The binder covers a patch of β-sheet, together with an adjoining loop, on the double-stranded RNA-binding domain (DRBM) of rat double-stranded RNA-specific editase 1. It is an 80-residue minibinder that lays two helices against this surface.

Target sequence: PSGKNPVMILNELRPGLKYDFLSESGESHAKSFVMSVVVDGQFFEGSGRNKKLAKARAAQSALATVFN

Starting binder sequence: NEEIREEIRALQRRIRTLQRILRRLKRFLRRAQRRLAAAGGRSPRLKRMIRRAKQQIRQVKRIIARAKQQIAALQEELAQ

Predicted structure:
Amino acid sequence: PSGKNPVMILNELRPGLKYDFLSESGESHAKSFVMSVVVDGQFFEGSGRNKKLAKARAAQSALATVFN
Amino acid sequence: NEEIREEIRALQRRIRTLQRILRRLKRFLRRAQRRLAAAGGRSPRLKRMIRRAKQQIRQVKRIIARAKQQIAALQEELAQ
């Protein structure tokens, strides 16, 4: 798991997960994006300055909760 | 006024996405409930999964409700 990003790790554990874009907010130079994923009936969100980071944070939250 | 309308459209898109997520959570819940029944109601793991799924459904419903309230407030602002 070290060296792999959380999206890759989560996909290995649960292939075929669908991430959803929920929102974009903030000024043009300080945008905040929210992405989400459902894993084993649980809803996880992540936020970040771009969709990639938000997606990774949603995946990290899922890993911490479901695969602890 | 165009900024307000754009905000409303963004909230509407968010609600549609959350409704899709809610349908997936409800489908998972039904499957877990059927599995628990097939196990004779004797699975602490399935009971925990069902409890958590119900909590998540409630959370998503609350998020949808708040987004609808925000739309209503913005629509009222446009009417003034």
């Amino acid at each position: 798991p070290s060296g792999k990003n959380p999206v890759m790790i989560l996909n290995e554990l649960r292939p075929g997960l669908k991430y959803d874009f929920l929102s974009e907010s903030g000024e043009s130079h300080a945008k905040s994006f929210v992405m989400s994923v459902v894993v084993d009936g649980q809803f996880f969100e992540g936020s970040g300055r771009n969709k990639k980071l938000a997606k990774a944070r949603a995946a990290q939250s899922a890993l911490a909760t479901v695969f602890n | 006024n165009e900024e307000i309308r754009e905000e409303i459209r963004a909230l509407q898109r968010r609600i549609r996405t959350l409704q899709r997520i809610l349908r997936r959570l409800k489908r998972f819940l039904r499957r877990a409930q059927r599995r628990l029944a097939a196990a004779g109601g004797r699975s602490p793991r399935l009971k925990r999964m069902i409890r958590r799924a119900k909590q998540q459904i409630r959370q998503v419903k609350r998020i949808i409700a708040r987004a609808k309230q925000q739309i209503a407030a913005l629509q009222e602002e446009l009417a003034q």

The target's strands present hydrophobic Leu22, Val38 and Phe43 alongside polar Asp20, Gln42 and Glu45, while its loop supplies Asp40 and Gly41. All structures and effects on binding described here come from computational prediction, not from measurement. Each design is made from, and compared with, the best variant up to that point, called the parent sequence. Substitutions always refer to the binder.

## Design 1

What does Arg14Lys, in the first helix, do to the starting binder?

It is predicted to be strongly beneficial, and this variant becomes the parent sequence. Arg14 rests against target Leu22, whereas lysine, with the same charge on a smaller end group, only grazes target Leu22 and Ser23. Binder Leu25 and Arg52 also lose contact with target Gln42. These changes do not explain so large a gain.

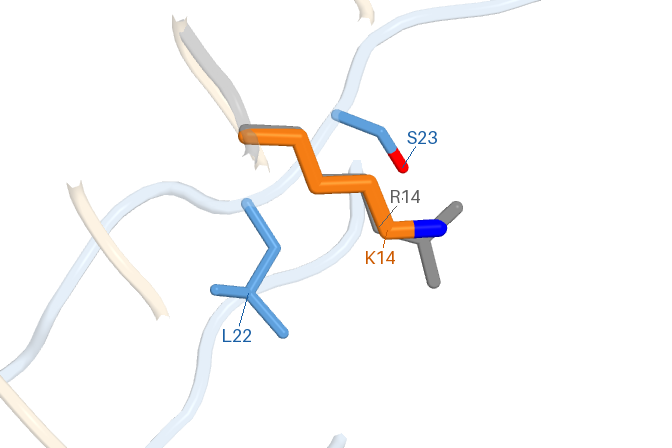
Arg14Lys beside target Leu22 and Ser23, with the old side chain in gray, the new one in orange and target residues in blue. In every panel, a dashed line is a polar contact in that particular model; the text counts only contacts that most of the models share.

## Design 2

How does Val60Ile fare in the second helix?

It is computed to be highly unfavorable and is dropped. Both side chains lie against target Phe43, but with isoleucine, binder Leu18 loses its contact with that ring, while binder Arg52 regains target Gln42. The extra carbon may disturb a close fit around the ring.

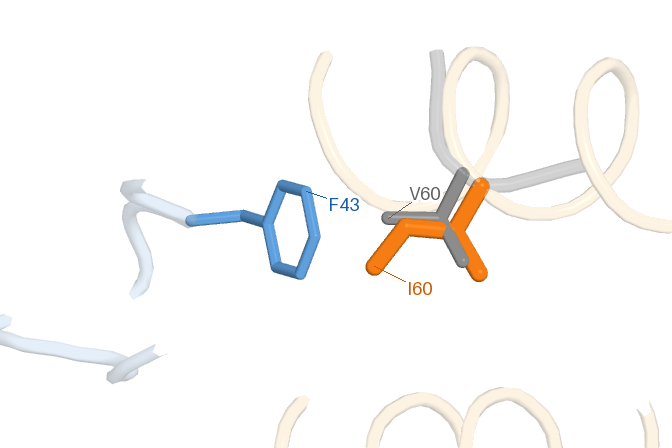
Val60Ile next to target Phe43.

## Design 3

What follows from Lys14Arg/Arg24Tyr?

The pair is predicted to be severely damaging, so the parent sequence stands. No reliable binding arrangement emerges. One substitution reverses Design 1, and the other removes the positive charge with which Arg24 forms a salt bridge to target Asp20. Either could contribute.

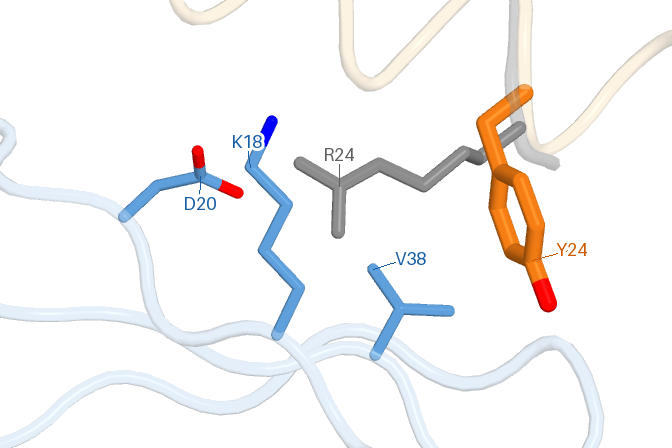
Arg24Tyr with target Lys18, Asp20 and Val38.

## Design 4

What happens when Arg24Glu/Gln56Glu places an acid on each helix?

The combination is predicted to be slightly advantageous and is carried forward. Position 24 trades its salt bridge with target Asp20 for packing against target Val38. Glu56, like the glutamine before it, touches target Gln42 and hydrogen-bonds to the backbone of target Phe43. Binder Arg52 gains packing and a hydrogen bond with target Gln42, which may offset the lost bridge, though neither substitution can be credited alone.

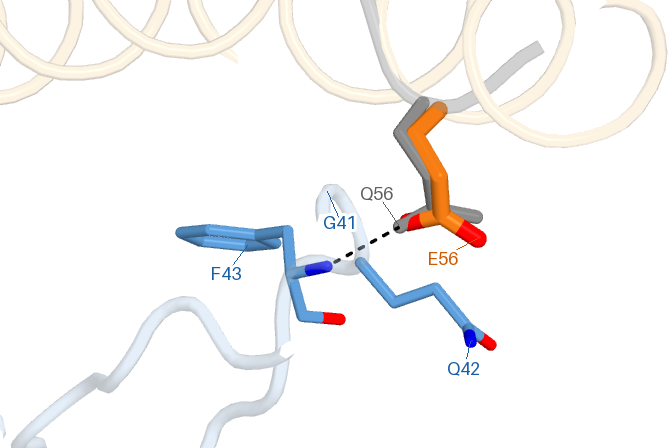
Gln56Glu beside target Gly41, Gln42 and Phe43.

## Design 5

How does the binder respond to Thr17Ala/Arg52Asn?

This pair is predicted to be strongly deleterious and is not kept. In the parent sequence, Thr17 on the first helix meets target Asp20 and Leu22, and Arg52 on the second engages target Gln42. Shortening both may remove support, but the new complex is too uncertain to reveal what replaces those contacts.

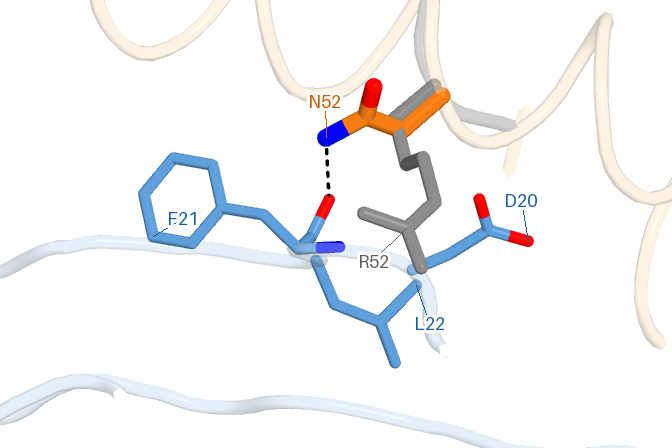
Arg52Asn, with the old binder overlaid on the new pose and target Asp20, Phe21 and Leu22 drawn.

## Design 6

What is the effect of Met49Leu/Arg52Asn, both in the second helix?

It is computed to be very unfavorable, leaving the parent sequence unchanged. The binder cannot be placed with confidence. Met49 has no consistent contact with the target, so losing the hydrogen bond from Arg52 to target Gln42 is the more obvious suspect, although an indirect effect of Leu49 remains possible.

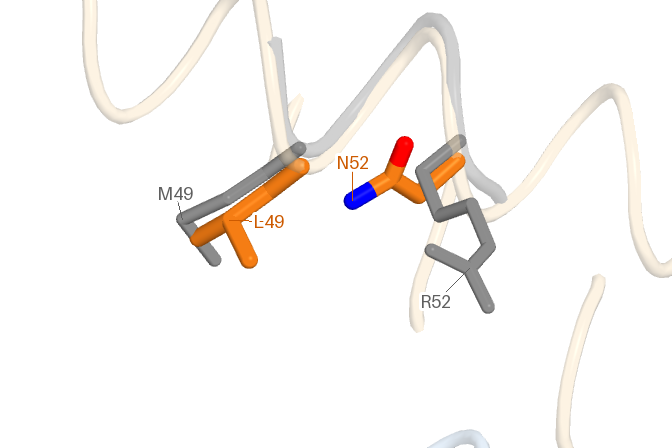
Met49Leu/Arg52Asn, with the old binder overlaid on the new pose and no target residue near enough to draw.

## Design 7

What comes of introducing two asparagines through Thr17Asn/Arg52Asn?

The change is predicted to be severely damaging and is discarded. The parent's contacts from these positions to target Asp20, Leu22 and Gln42 give way to an uncertain placement. Designs 5 to 7 share Arg52Asn, which suggests that it is costly in this background, but none tests it alone.

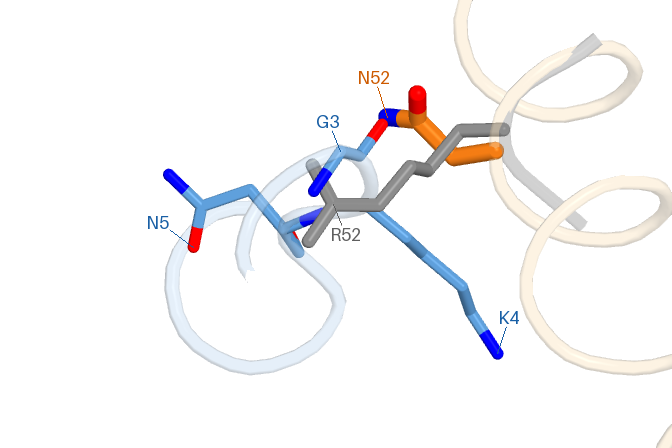
Arg52Asn, with the old binder superimposed on the new pose and target Gly3, Lys4 and Asn5 drawn.

## Design 8

How does Pro44Glu/Arg52Asn/Gln55Arg/Lys61Gln compare with the parent sequence?

This set of second-helix substitutions is predicted to be deleterious and is not retained. Asn52 still lies against target Gln42 but lacks arginine's hydrogen bond, and Arg55 brushes the same residue, where Gln55 makes no steady contact. Positions 44 and 61 have no consistent target partner before or after. Binder Arg20 is no longer close to the like-charged target Lys18, but any relief seems insufficient to offset the other changes.

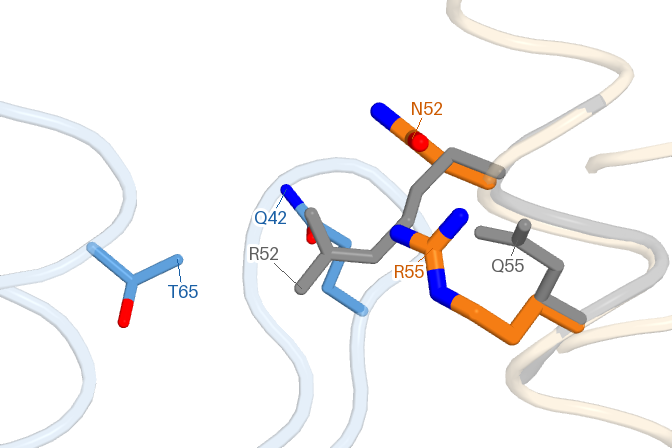
Arg52Asn/Gln55Arg with target Gln42 and Thr65.

## Design 9

What does Thr17Ala/Arg52Asn/Glu56Ser/Ile63Leu do?

It is predicted to be beneficial, and all four substitutions enter the parent sequence. Ala17 only skims target Phe21 and Leu22, and Asn52 touches target Gln42 without a hydrogen bond. Ser56 preserves the contact with target Gln42 and the backbone hydrogen bond to target Phe43, and now packs against Phe43 as well. Leu63 takes over isoleucine's contact with that residue, and binder Gln59 joins in.

Because Thr17Ala/Arg52Asn alone is predicted to be strongly deleterious, Glu56Ser, Ile63Leu or both account for the reversal. One possibility is that the small serine lets the second helix settle closer to the strand.

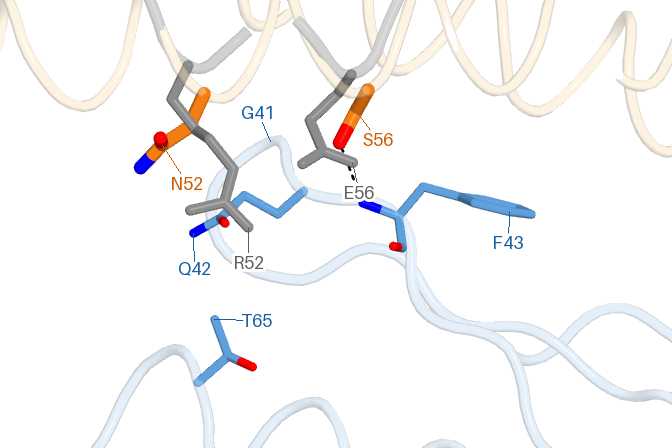
Arg52Asn/Glu56Ser with target Gly41, Gln42, Phe43 and Thr65.

## Design 10

What results from Phe28Tyr/Gln59His, one on each helix?

The pair is predicted to be neutral and is not adopted. Tyr28 keeps phenylalanine's packing against target Asp40 and Gly41 and adds a hydrogen bond to the Asp40 backbone. His59 stays on target Phe43 and hydrogen-bonds to target Glu45, while binder Leu25 regains target Gln42. The new hydrogen bonds may do little more than replace bonds to water.

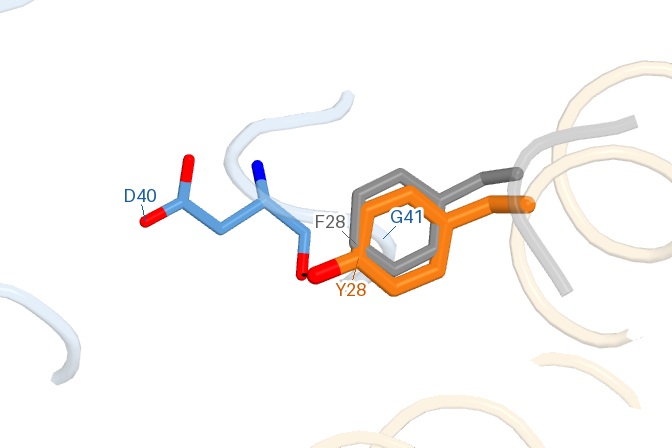
Phe28Tyr beside target Asp40 and Gly41.

## Design 11

How does Lys14Arg/Glu24Tyr/Phe28Tyr/Asn52Arg perform?

It is computed to be unfavorable, so the parent sequence stays. All four positions keep their target partners: Leu22, Val38, the Asp40–Gly41 loop and Gln42, respectively. Arg14 and Tyr28 even add hydrogen bonds to the backbone of target Leu22 and Asp40. The contacts leave the decline unexplained, though it agrees with the preference for lysine in Design 1.

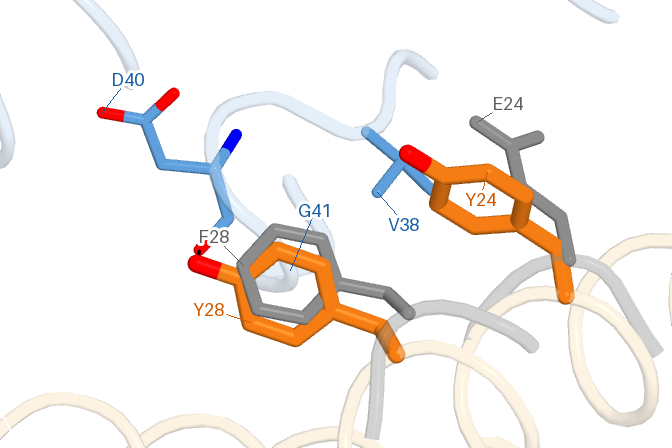
Glu24Tyr/Phe28Tyr with target Val38, Asp40 and Gly41.

## Design 12

What happens when Leu63Tyr puts an aromatic ring on the second helix?

It is predicted to be tolerated, with no clear gain, and Leu63 stays. Tyrosine maintains the contact with target Phe43 and extends to target Glu45, adding packing and a hydrogen bond. Binder Lys14 meanwhile loses target Leu22, so the changes may cancel.

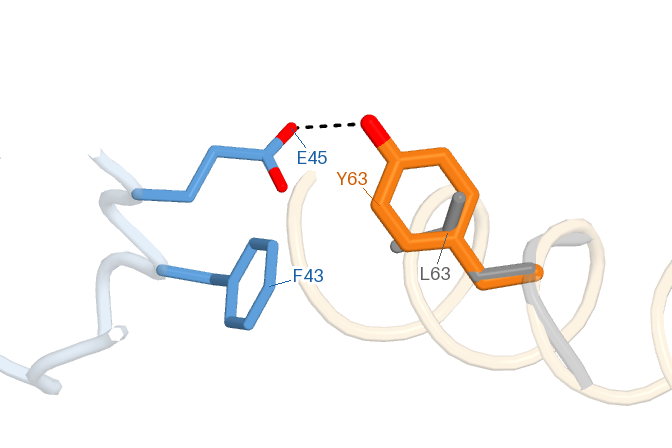
Leu63Tyr next to target Phe43 and Glu45.

## Design 13

What does Ile21His do in the middle of the first helix?

It is predicted to be mildly deleterious and is set aside. Ile21 sits against target Asp20 and Phe43. Histidine keeps both, reaches target Ser36, Val37 and Val38, and hydrogen-bonds to Asp20 and Ser36. Binder Ala17 and Leu25 also pick up target Asp20 and Gln42, respectively. Burying a polar ring may cost a little more than these contacts return.

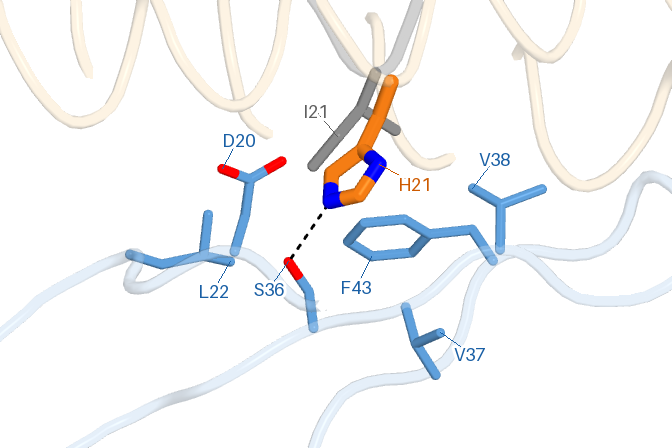
Ile21His among target Asp20, Leu22, Ser36, Val37, Val38 and Phe43.

## Design 14

How does Asn52Thr/Val60Trp affect the design?

It is computed to be highly unfavorable and goes no further. Asn52 and Val60 contact target Gln42 and Phe43 in the parent sequence, but the variant has no dependable bound position. Crowding by tryptophan would fit the result for Val60Ile, although Thr52 may share responsibility.

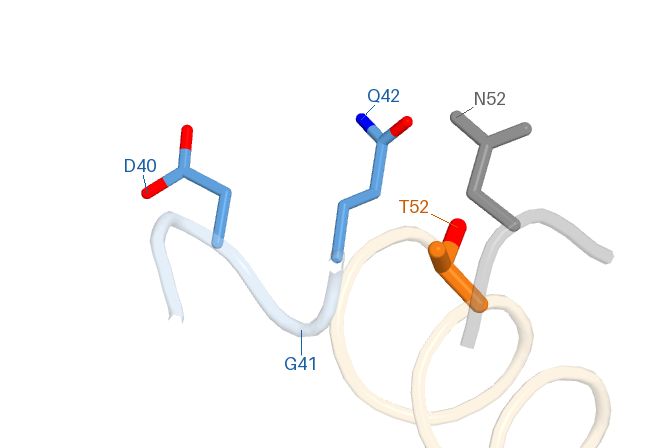
Asn52Thr with target Asp40, Gly41 and Gln42.

## Design 15

What comes of exchanging isomers with Ile21Leu?

The exchange is predicted to be damaging, and Ile21 remains. Leucine retains target Phe43 but loses target Asp20, and binder Leu18 also parts from Phe43. Since the two isomers have the same size, the shape of the side chain probably matters here.

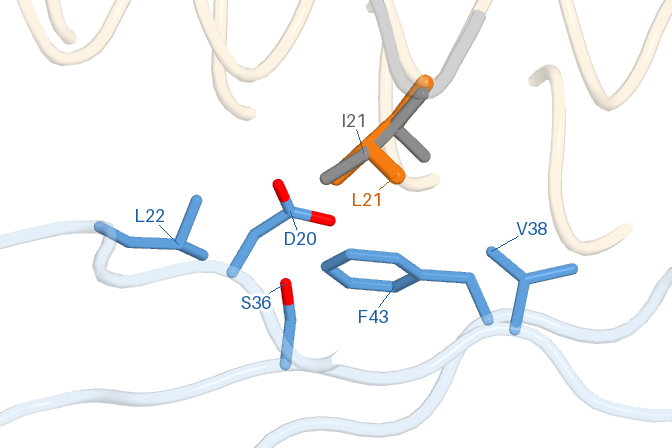
Ile21Leu among target Asp20, Leu22, Ser36, Val38 and Phe43.

## Design 16

What is the effect of Lys14Tyr?

It is predicted to be neutral, and the parent sequence keeps lysine. Both residues rest against target Leu22, so the aromatic ring seems able to stand in for lysine's hydrocarbon stem. A positive charge appears unnecessary at this position.

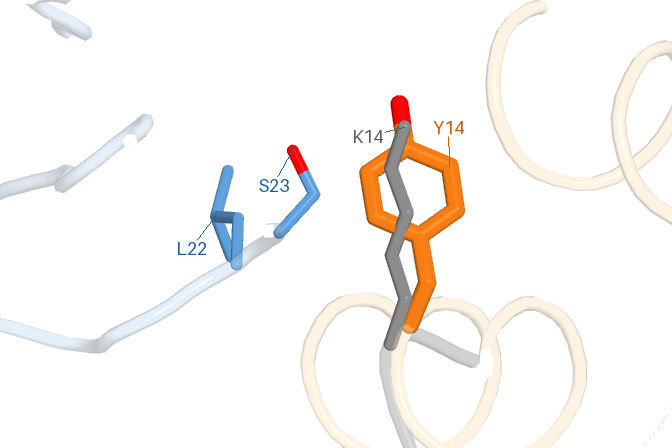
Lys14Tyr beside target Leu22 and Ser23.

## Design 17

How does the binder fare with Leu25Trp/Asn52Gln/Ala53Leu/Gln59Tyr?

The combination is predicted to be strongly deleterious and is rejected. In the parent sequence, Leu25 covers target Val38 and Gly41, Ala53 just reaches that glycine, and Asn52 and Gln59 meet target Gln42 and Phe43. Every replacement is larger, which may hold the helices off the sheet, but no trustworthy complex emerges and no single cause is isolated.

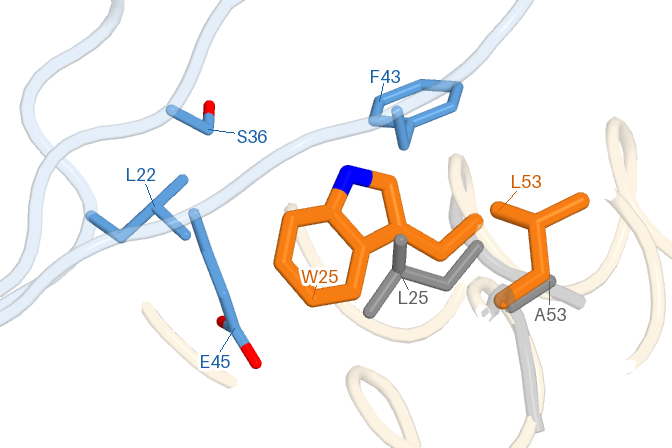
Leu25Trp/Ala53Leu, with the old binder overlaid on the new pose and target Leu22, Ser36, Phe43 and Glu45 drawn.

## What the predictions favor

Design 9 is the best overall. Relative to the start it carries Arg14Lys/Thr17Ala/Arg24Glu/Arg52Asn/Gln56Ser/Ile63Leu, a combination computed to be highly favorable, with a confidently modelled interface.

Final binder sequence: NEEIREEIRALQRKIRALQRILRELKRFLRRAQRRLAAAGGRSPRLKRMIRNAKQSIRQVKRLIARAKQQIAALQEELAQ

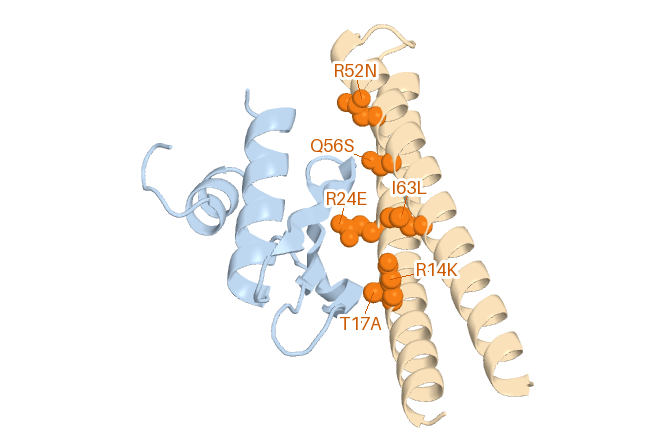
The whole final complex, with the target in pale blue, the binder in pale orange and side chains that differ from the start as orange spheres.

The predictions favor a closely fitted, largely aliphatic surface around target Phe43, formed by binder Leu18, Ile21, Val60 and Leu63 together with Ser56 and Gln59. Valine is preferred at position 60 and isoleucine at 21, whereas 63 also accepts tyrosine. At 56, they favor a polar residue that hydrogen-bonds to the target's Phe43 backbone. Binder Asn52, against target Gln42, does well only in the background containing Ser56 and Leu63.

Along the first helix, lysine or tyrosine at 14 suits target Leu22, and binder Arg20 forms a salt bridge with target Asp20. Binder Glu24 and Leu25 cover target Val38, and phenylalanine or tyrosine at 28 lies over the target's Asp40–Gly41 loop.

The predictions argue against arginine at binder position 14, leucine or, less strongly, histidine at 21, extra bulk at 60, and enlarging 25, 52, 53 and 59 together. On this surface they appear to reward side chains that fit more than they reward additional hydrogen bonds.